# Mutating a minibinder against a DUF4178 domain-containing protein

The target was a DUF4178 domain-containing protein from Pseudomonadota.

Target sequence: MGFLQRLFGGGGRRLEHPVFGDLLLIRAKHGAYWEGETQLAGRPLTLAIEAPGESEPVPGQVAFFERYTQDPDLAFHKGEDLLVGEYEQWVRRQFPADWREAFEWVALSIPADGDEFKPWDLSFECLQDGTARRHFTCHIERGHVVRVEVSG

Starting binder sequence: MEKLIKLLDAYDRLTPEEFAKGYADLKIDSPSVRFYAKREFRRRGILPGLKAVELAQALSNPELLAAAIEESRKQ

Here is the predicted structure of the unmutated complex.
Amino acid sequence: MGFLQRLFGGGGRRLEHPVFGDLLLIRAKHGAYWEGETQLAGRPLTLAIEAPGESEPVPGQVAFFERYTQDPDLAFHKGEDLLVGEYEQWVRRQFPADWREAFEWVALSIPADGDEFKPWDLSFECLQDGTARRHFTCHIERGHVVRVEVSG
Amino acid sequence: MEKLIKLLDAYDRLTPEEFAKGYADLKIDSPSVRFYAKREFRRRGILPGLKAVELAQALSNPELLAAAIEESRKQ
């Protein structure tokens, strides 16, 4: 562990955030964001927190995070119609009454300032697709899911 | 995504440097695709000893990824 500790201890811009935990700044073509992971009901949830100007997360982003993680049904409800449609097309089974039987919520992007009208996304992993572990990503623009992307 | 899956399927047959270059050549910069990659690493047992932030860091740095793989294979 000493070798790996030296490798990771000196690299990249990192932040220990009181709400989000350990964050790593990622510089991508579309701009910078903080990448992290949190726990939601004992399951990991990956975070991508927009970082305009490479700034630290702001209170609006904390409020956004808390709104959706305190009520995961709200997250699913954002894309429900399109998610159900894509699930039934790809999995060839009727969507269950409880969405948690079909999906695990696994990723959340948090837009700048926590502004829901800016682009953001959330991703679900399909639980009932045999060996395939398809990810269903809801792309949200101006407060509405505009498409679901199926990966895997 | 098909190229990522092919790379992951070849993990055991590639040197650390070959795998790391292969991953870097995918030019993944989308958070959702980076997340998918991290979940596949976990499912396939690639670098299981890394904390989430360490894995994220390795996926952003080919030299670090290669070094982490090399160290993992010595276990």
């Amino acid at each position: 562990m000493g070798f790996l500790q030296r490798l990771f201890g000196g690299g990249g811009r990192r932040l220990e955030h009181p709400v989000f935990g350990d964050l790593l700044l990622i510089r991508a073509k579309h701009g910078a964001y903080w990448e992290g992971e949190t726990q939601l009901a004992g399951r990991p949830l990956t975070l991508a927190i927009e970082a305009p100007g490479e700034s630290e997360p702001v209170p609006g982003q904390v409020a956004f995070f808390e709104r959706y993680t305190q009520d995961p049904d709200l997250a699913f409800h954002k894309g429900e119609d399109l998610l159900v449609g894509e699930y039934e097309q790809w999995v060839r089974r009727q969507f269950p009454a409880d969405w948690r039987e079909a999906f695990e919520w696994v990723a959340l992007s948090i837009p700048a300032d926590g502004d829901e009208f800016k682009p953001w996304d959330l991703s679900f992993e399909c639980l009932q697709d045999g060996t395939a572990r398809r990810h269903f990503t809801c792309h949200i623009e101006r407060g509405h899911v505009v498409r679901v992307e199926v990966s895997g | 995504m098909e190229k990522l899956i092919k790379l992951l399927d070849a993990y055991d047959r590639l040197t650390p440097e070959e795998f790391a270059k292969g991953y870097a050549d995918l030019k993944i910069d989308s958070p959702s695709v980076r997340f998918y990659a991290k979940r596949e690493f976990r499912r396939r047992g690639i670098l299981p000893g890394l904390k989430a932030v360490e894995l994220a860091q390795a996926l952003s740095n080919p030299e670090l990824l290669a070094a982490a793989i090399e160290e993992s294979r010595k276990q």

None of these binders was made or tested, and all structures and binding effects are predictions.

## Binder helix 4 and the target's F8

The first mutant carried E54->V in helix 4 of the binder, where the glutamate had rested against the target's F8. The change was predicted to hurt binding severely compared with the reference, meaning the best design so far, here the starting sequence. No reliable bound arrangement emerged, so the mutation was dropped. Valine might seem a natural partner for an aromatic ring, but it branches close to the backbone and may have suited the helix less well.

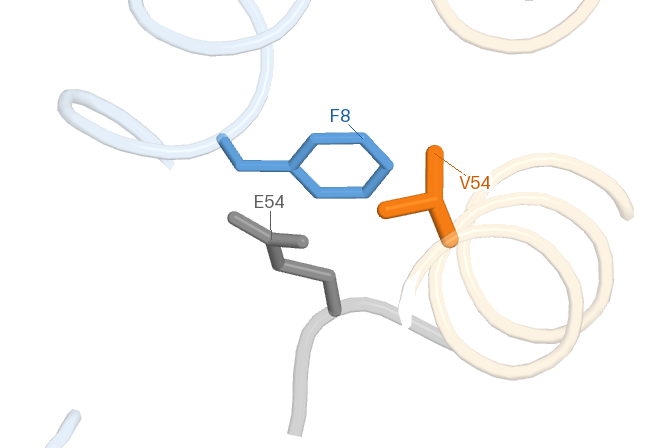
E54->V overlaid on the reference pose, with the old side chain in gray, the new one in orange and the target's F8 in blue. These views use one predicted model apiece and draw its polar contacts as dashes; a bond that most other predictions lack is treated as absent in the text.

E54->F replaced the same glutamate beside the target's F8 with an aromatic residue. Following this mutation, the complex showed greatly impaired predicted binding. The binder again could not be placed with confidence. Branching could not account for both results, which suggested that the charge or polarity of E54 mattered.

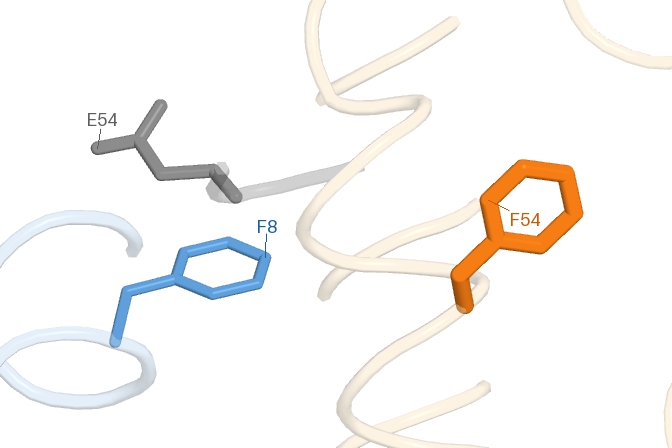
E54->F overlaid on the reference pose, beside the target's F8.

One helical turn along, A58->E altered a binder alanine that also touched the target's F8. For this mutant, the interface was predicted to bind far worse, and its geometry was uncertain. A plausible reason is that a space suited to a methyl group could not take a longer side chain whose charge needs water or a polar partner.

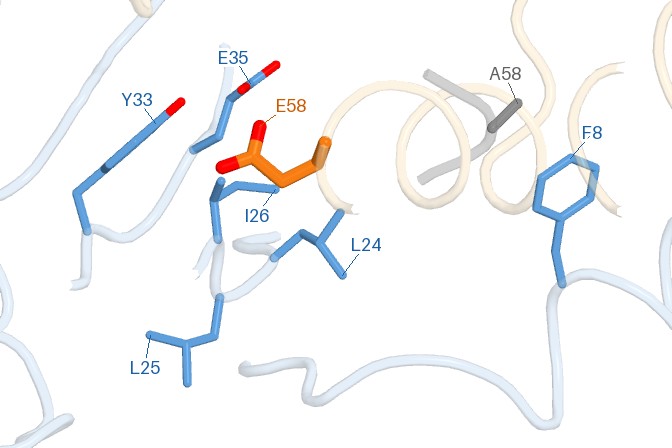
A58->E overlaid on the reference pose, with target residues F8, L24, L25, I26, Y33 and E35.

## The binder's N-terminus and the target's strands

M1->Q changed the binder's first residue, which had lain against the target's S151. When its effect on binding was computed, the call was favorable, and this mutant became the reference. Q1 still touched S151. Elsewhere, binder P31 lost contact with target A48, and binder R34 lost both its contact with target I26 and its hydrogen bond to target Y33. These changes did not explain the gain, although a polar amide may suit a chain end beside a serine better than methionine does.

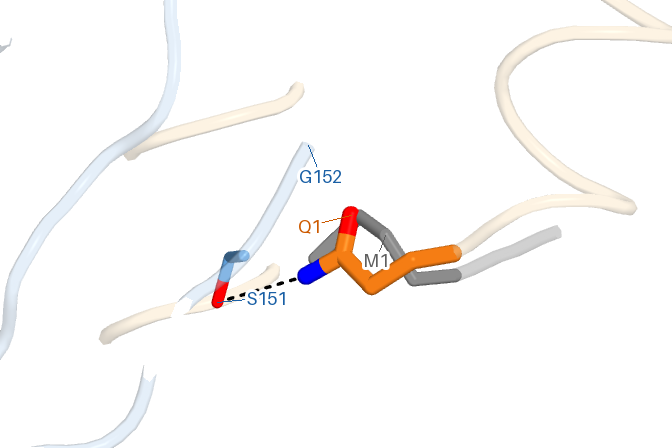
M1->Q, with target residues S151 and G152.

A52->Y enlarged a helix 4 alanine that had touched the target's E37. With this mutation in place, predicted binding was weaker than for the reference. The tyrosine formed a hydrogen bond to target E35 and lay against E35, G36, E37 and T46, while binder A56 lost its contact with E35. The ring may have made its new contacts at the cost of how closely the helix sat, and alanine was retained.

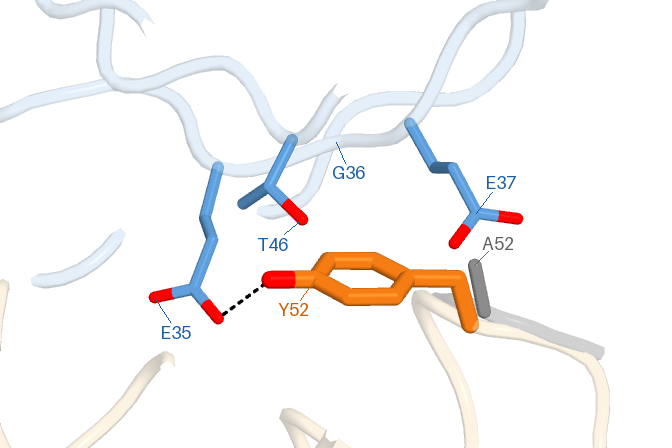
A52->Y, with target residues E35, G36, E37 and T46.

In binder helix 3, Y36->I replaced a ring that had contacted the target's H135 and G152. The change was predicted to be neutral for binding and was not carried forward. Isoleucine held on to H135 but not G152. Next door, binder F35 traded target E35 and A48 for V106 and H135, so local repacking may have made up for the smaller side chain.

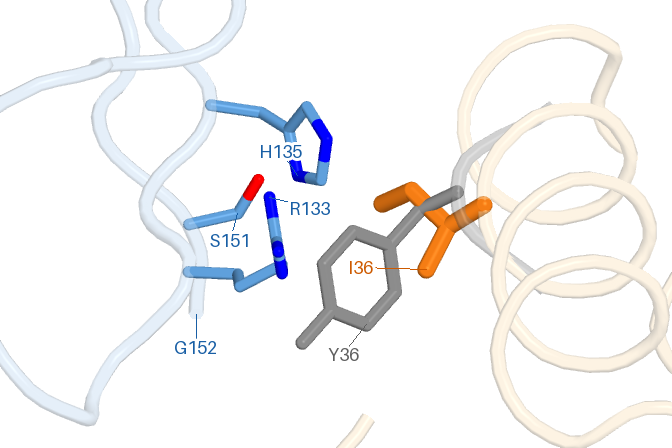
Y36->I, with target residues R133, H135, S151 and G152.

## Binder helices 4 and 5 and the target's N-terminal region

E54->L put leucine in place of the binder glutamate that leaned on the target's F8. Following the mutation, the modelled complex showed badly impaired binding and no dependable pose. Leucine forms helices readily, so poor helix formation was unlikely to be the shared cause. With three hydrophobic replacements faring alike, the likelier inference was that the carboxylate helped, perhaps by facing water while the rest of the side chain covered F8.

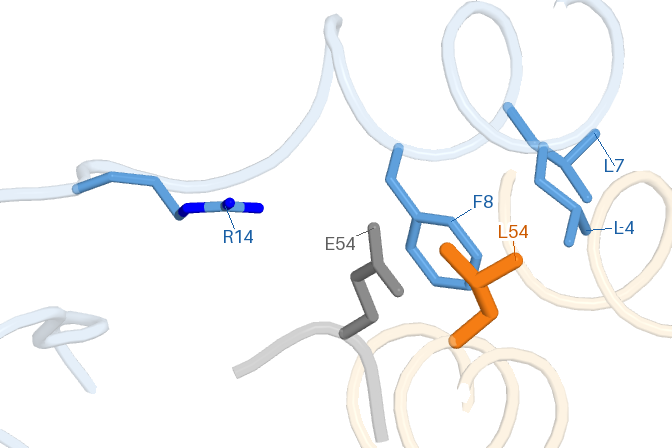
E54->L overlaid on the reference pose, with target residues L4, L7, F8 and R14.

V53->H altered a binder valine nestled among the target's R14, D22, L23 and L24. This mutant's interface was predicted to bind much worse. Its contacts could not be assigned with confidence, but a larger, polar ring may have fitted poorly where a compact nonpolar group had met the strands.

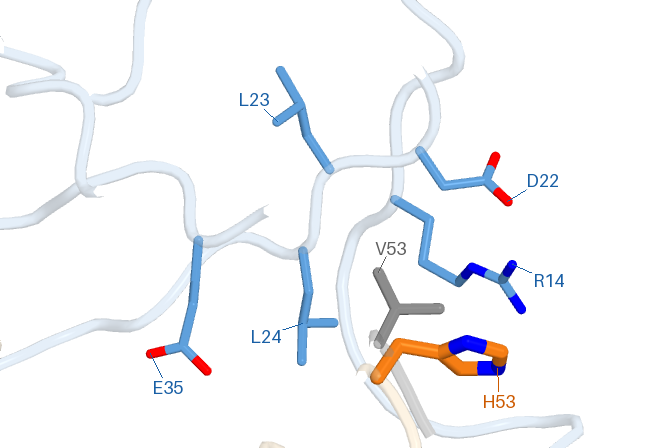
V53->H, with target residues R14, D22, L23, L24 and E35.

V53->A trimmed the same valine, which had reached target R14 and the stretch from D22 to L24. The predicted effect on binding was strongly unfavorable, and no convincing complex formed in the model. Alanine probably left the space underfilled. Together with the histidine result, this pointed to a site with a narrow preference for size and shape.

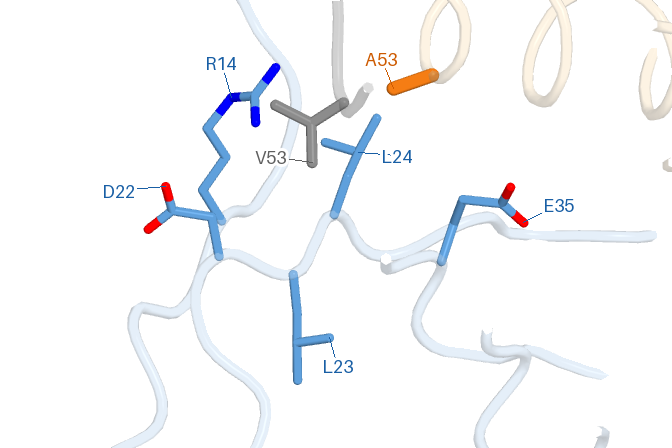
V53->A, with target residues R14, D22, L23, L24 and E35.

In binder helix 5, E71->F replaced a glutamate that touched the target's F3. With phenylalanine there, binding was expected to be far weaker than for the reference. The binder's position was uncertain, so contacts offered no explanation. As at position 54, touching a target phenylalanine did not mean that a glutamate could be usefully exchanged for a hydrophobic residue.

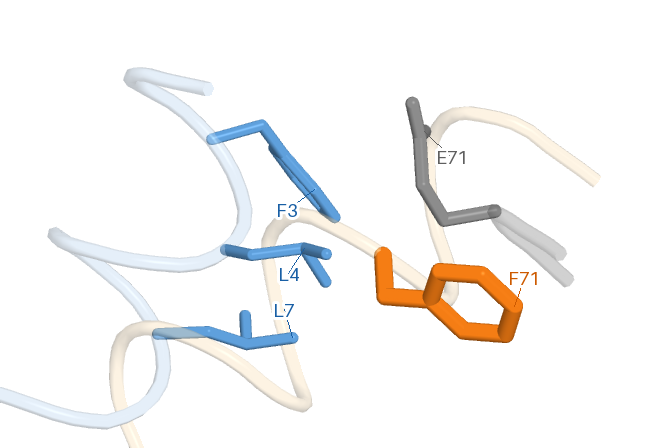
E71->F overlaid on the reference pose, with target residues F3, L4 and L7.

## Around the target's E35 and its N-terminal helix

A56->H placed a ring on binder helix 4, where alanine had sat against the target's E35. The change was predicted to hurt binding greatly, and it left no trustworthy pose. The methyl group probably allowed a close approach between helix and strand that histidine obstructed, whatever hydrogen bond it might have offered the glutamate.

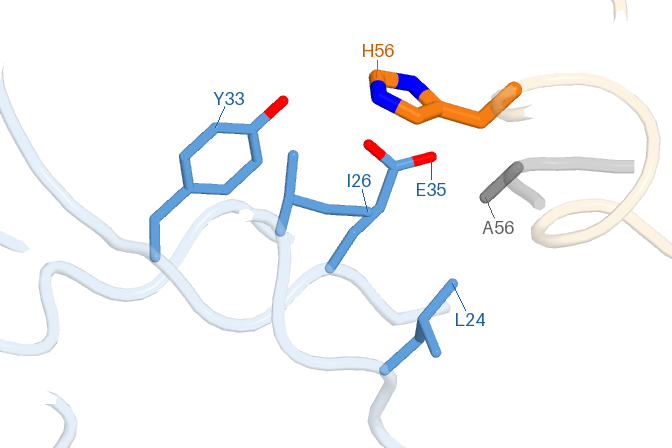
A56->H, with target residues L24, I26, Y33 and E35.

R34->Y replaced a binder arginine in helix 3 that formed a salt bridge with the target's E35. Following this mutation, predicted binding was essentially unchanged, and the reference kept its arginine. Tyrosine lay against E35 and hydrogen-bonded to it. Binder D29 gained a salt bridge to target K29 and binder R39 a hydrogen bond to the backbone of target P44, while binder F35 and A56 lost some packing. The gains and losses may have roughly cancelled.

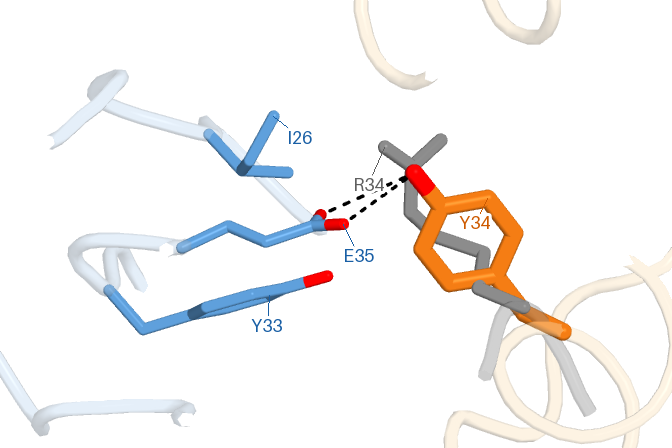
R34->Y, with target residues I26, Y33 and E35.

A68->F extended an alanine of binder helix 5 that had only grazed the target's L7 and F8. For this mutant, the modelled interface bound worse. The new ring did reach F8, but binder Q1 lost its contact with target S151, and binder F35 shifted from target E35 and A48 to V106 and H135. Filling an apparent gap may have nudged the whole binder into a less favorable position.

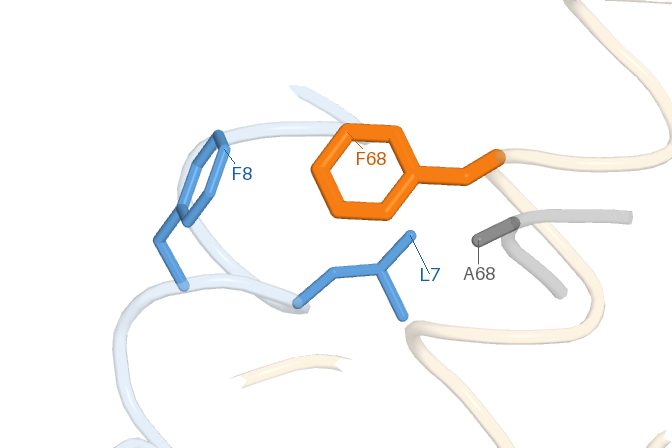
A68->F, with target residues L7 and F8.

R34->K exchanged the binder arginine paired with target E35 for another positive residue. Its effect on binding was computed, and the call was strongly unfavorable. No bound pose was well supported. Since uncharged tyrosine had been tolerated, charge alone did not seem to be the requirement. Arginine and tyrosine both end in a broad, flat group that can donate a hydrogen bond, a shape that lysine lacks and that may have mattered here.

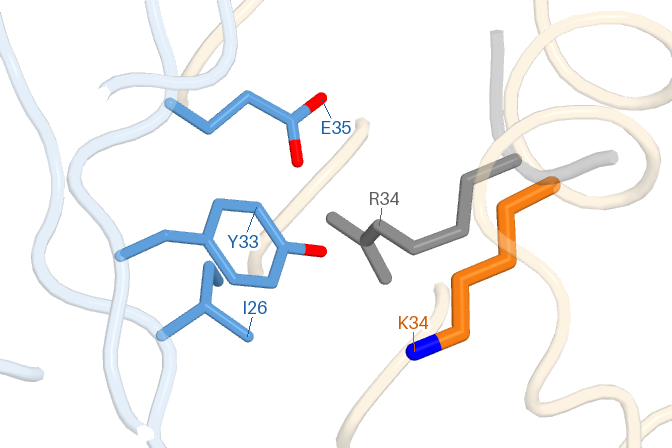
R34->K, with target residues I26, Y33 and E35.

## The start of binder helix 4 and the adjoining loop

A52->R introduced a positive charge where the binder's alanine had touched target E37. With arginine in place, predicted binding was far weaker than for the reference. The side chain contacted target G36 and E37 and hydrogen-bonded to the backbone of D22, but formed no salt bridge. Farther off, binder Q1 and F35 lost contacts while D29, P31 and R34 gained some. As with tyrosine at this position, the extra bulk seemed to change how the binder was seated.

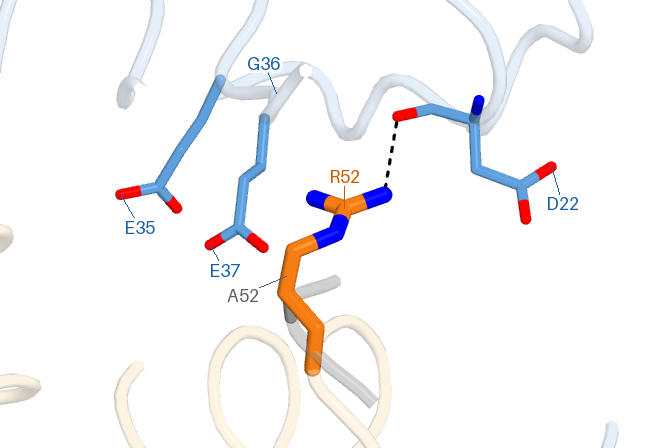
A52->R, with target residues D22, E35, G36 and E37.

A52->L put a larger nonpolar side chain at the same site beside target E37. This change was predicted to hurt binding badly, and the binder found no well-defined placement. Aromatic, charged and aliphatic replacements had now all fallen below alanine, making small size the likeliest requirement at position 52.

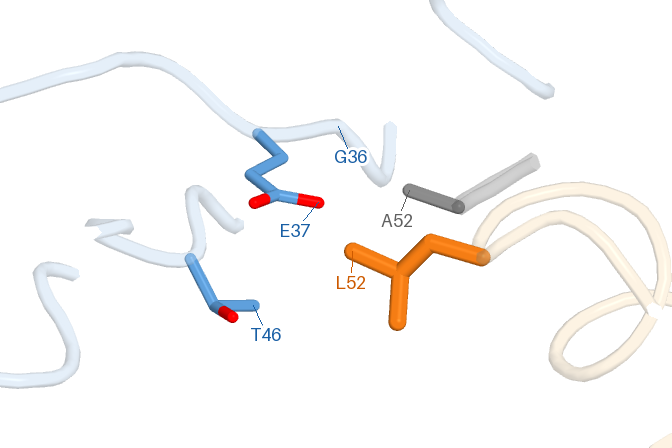
A52->L, with target residues G36, E37 and T46.

V53->R replaced the binder valine that contacted target R14, D22, L23 and L24. Following the mutation, the complex showed severely impaired binding in the prediction. Arginine formed a salt bridge with D22, but it also lay against the positively charged R14 and no longer touched L23 or L24. Binder R39 lost its salt bridge to target E104 as well. Repulsion may have added to the cost, but the loss of valine's snug fit was the explanation that covered histidine and alanine too.

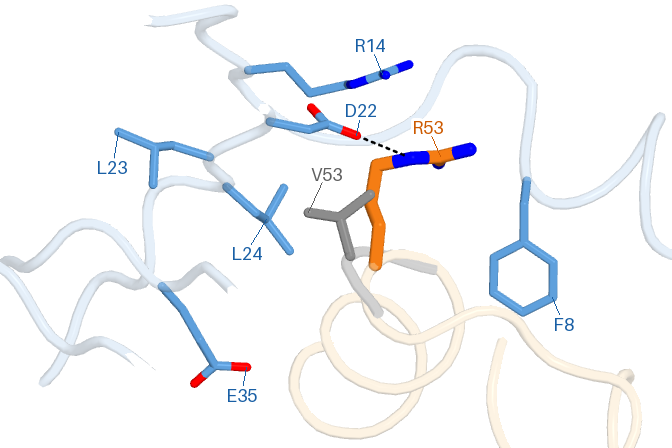
V53->R, with target residues F8, R14, D22, L23, L24 and E35.

L50->W changed a binder loop residue that had rested on the target's F8. The interface of this mutant was expected to bind worse. Tryptophan made no consistent contact with the target, binder V53 lost target L23 and L24, and binder A58 lost F8. The large ring apparently could not take leucine's place and loosened the packing along helix 4.

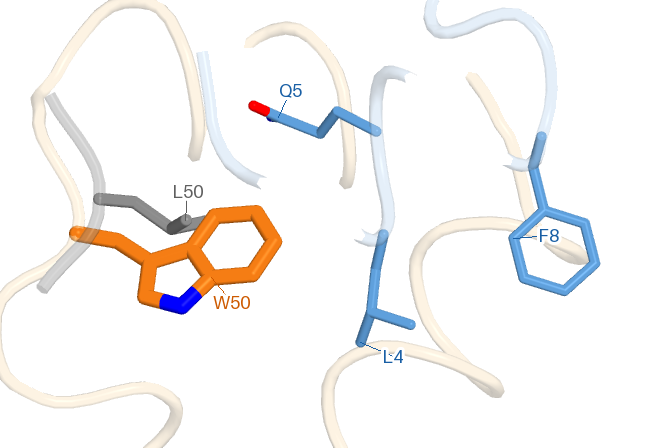
L50->W, with target residues L4, Q5 and F8.

## The start of binder helix 3

S32->P was made in the reference, which still differed from the start only by M1->Q. The serine had touched the target's T137. The computed effect on binding was strongly favorable, and this mutant became the reference. Proline kept the T137 contact, and the only change elsewhere was that binder F35 lost target A107, so the contacts did not account for the gain. Proline restricts the backbone and is often well accommodated in the first turn of a helix. It may have steadied helix 3 while presenting a less polar surface to T137.

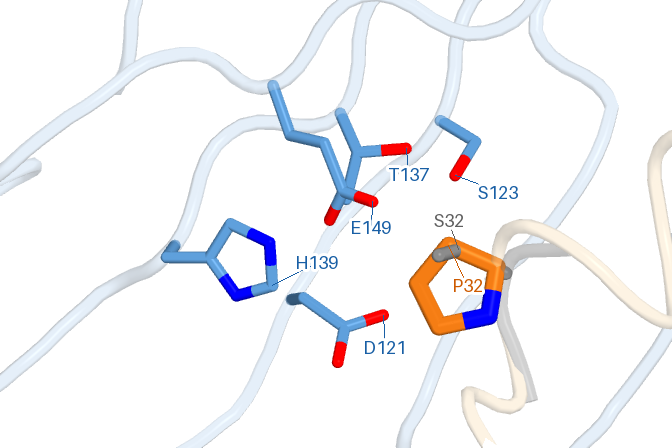
S32->P, with target residues D121, S123, T137, H139 and E149.

## The interface as a whole

The best design overall combined M1->Q and S32->P. It was predicted to bind far better than the starting binder, and its interface was modelled with confidence.

Final binder sequence: QEKLIKLLDAYDRLTPEEFAKGYADLKIDSPPVRFYAKREFRRRGILPGLKAVELAQALSNPELLAAAIEESRKQ

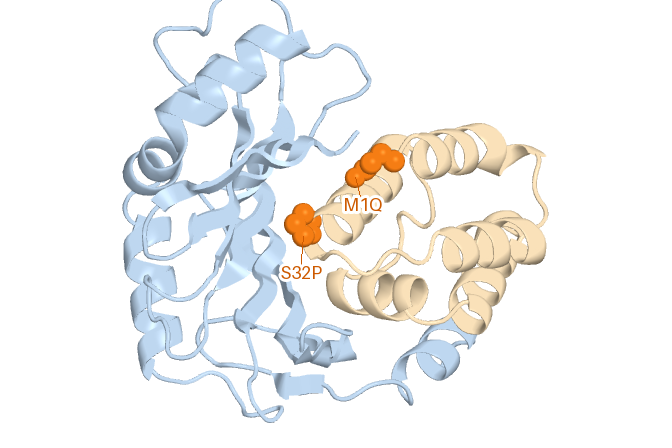
The whole final complex, with the target in pale blue, the binder in pale orange and the side chains from M1->Q and S32->P as orange spheres.

The predictions favored a binder that met the acidic residues on the target's strands with a basic helix. In the final model, binder R34 and K38 paired with target E35, binder R39 with target E104 and E125, and binder R42 with target E37. The binder's F35 and Y36 supplied packing between these charges. Proline was preferred to serine at position 32, and glutamine to methionine at position 1. Position 36 tolerated isoleucine, and position 34 accepted arginine or tyrosine but not lysine.

Along binder helices 4 and 5 and the nearby loop, the predictions favored a close fit. That meant alanine at 52, 56, 58 and 68, valine at 53, leucine at 50, and glutamate at 54 and 71. Binder Q57 and L64, which were not varied, also lay against the target's F8, with Q57 hydrogen-bonding to target R14 and to the backbone of F8 and G11. The changes to avoid, by these predictions, were enlarging those alanines or L50, resizing V53, and making either glutamate hydrophobic. In this region, a new hydrogen bond or salt bridge did not appear to repay the loss of existing packing.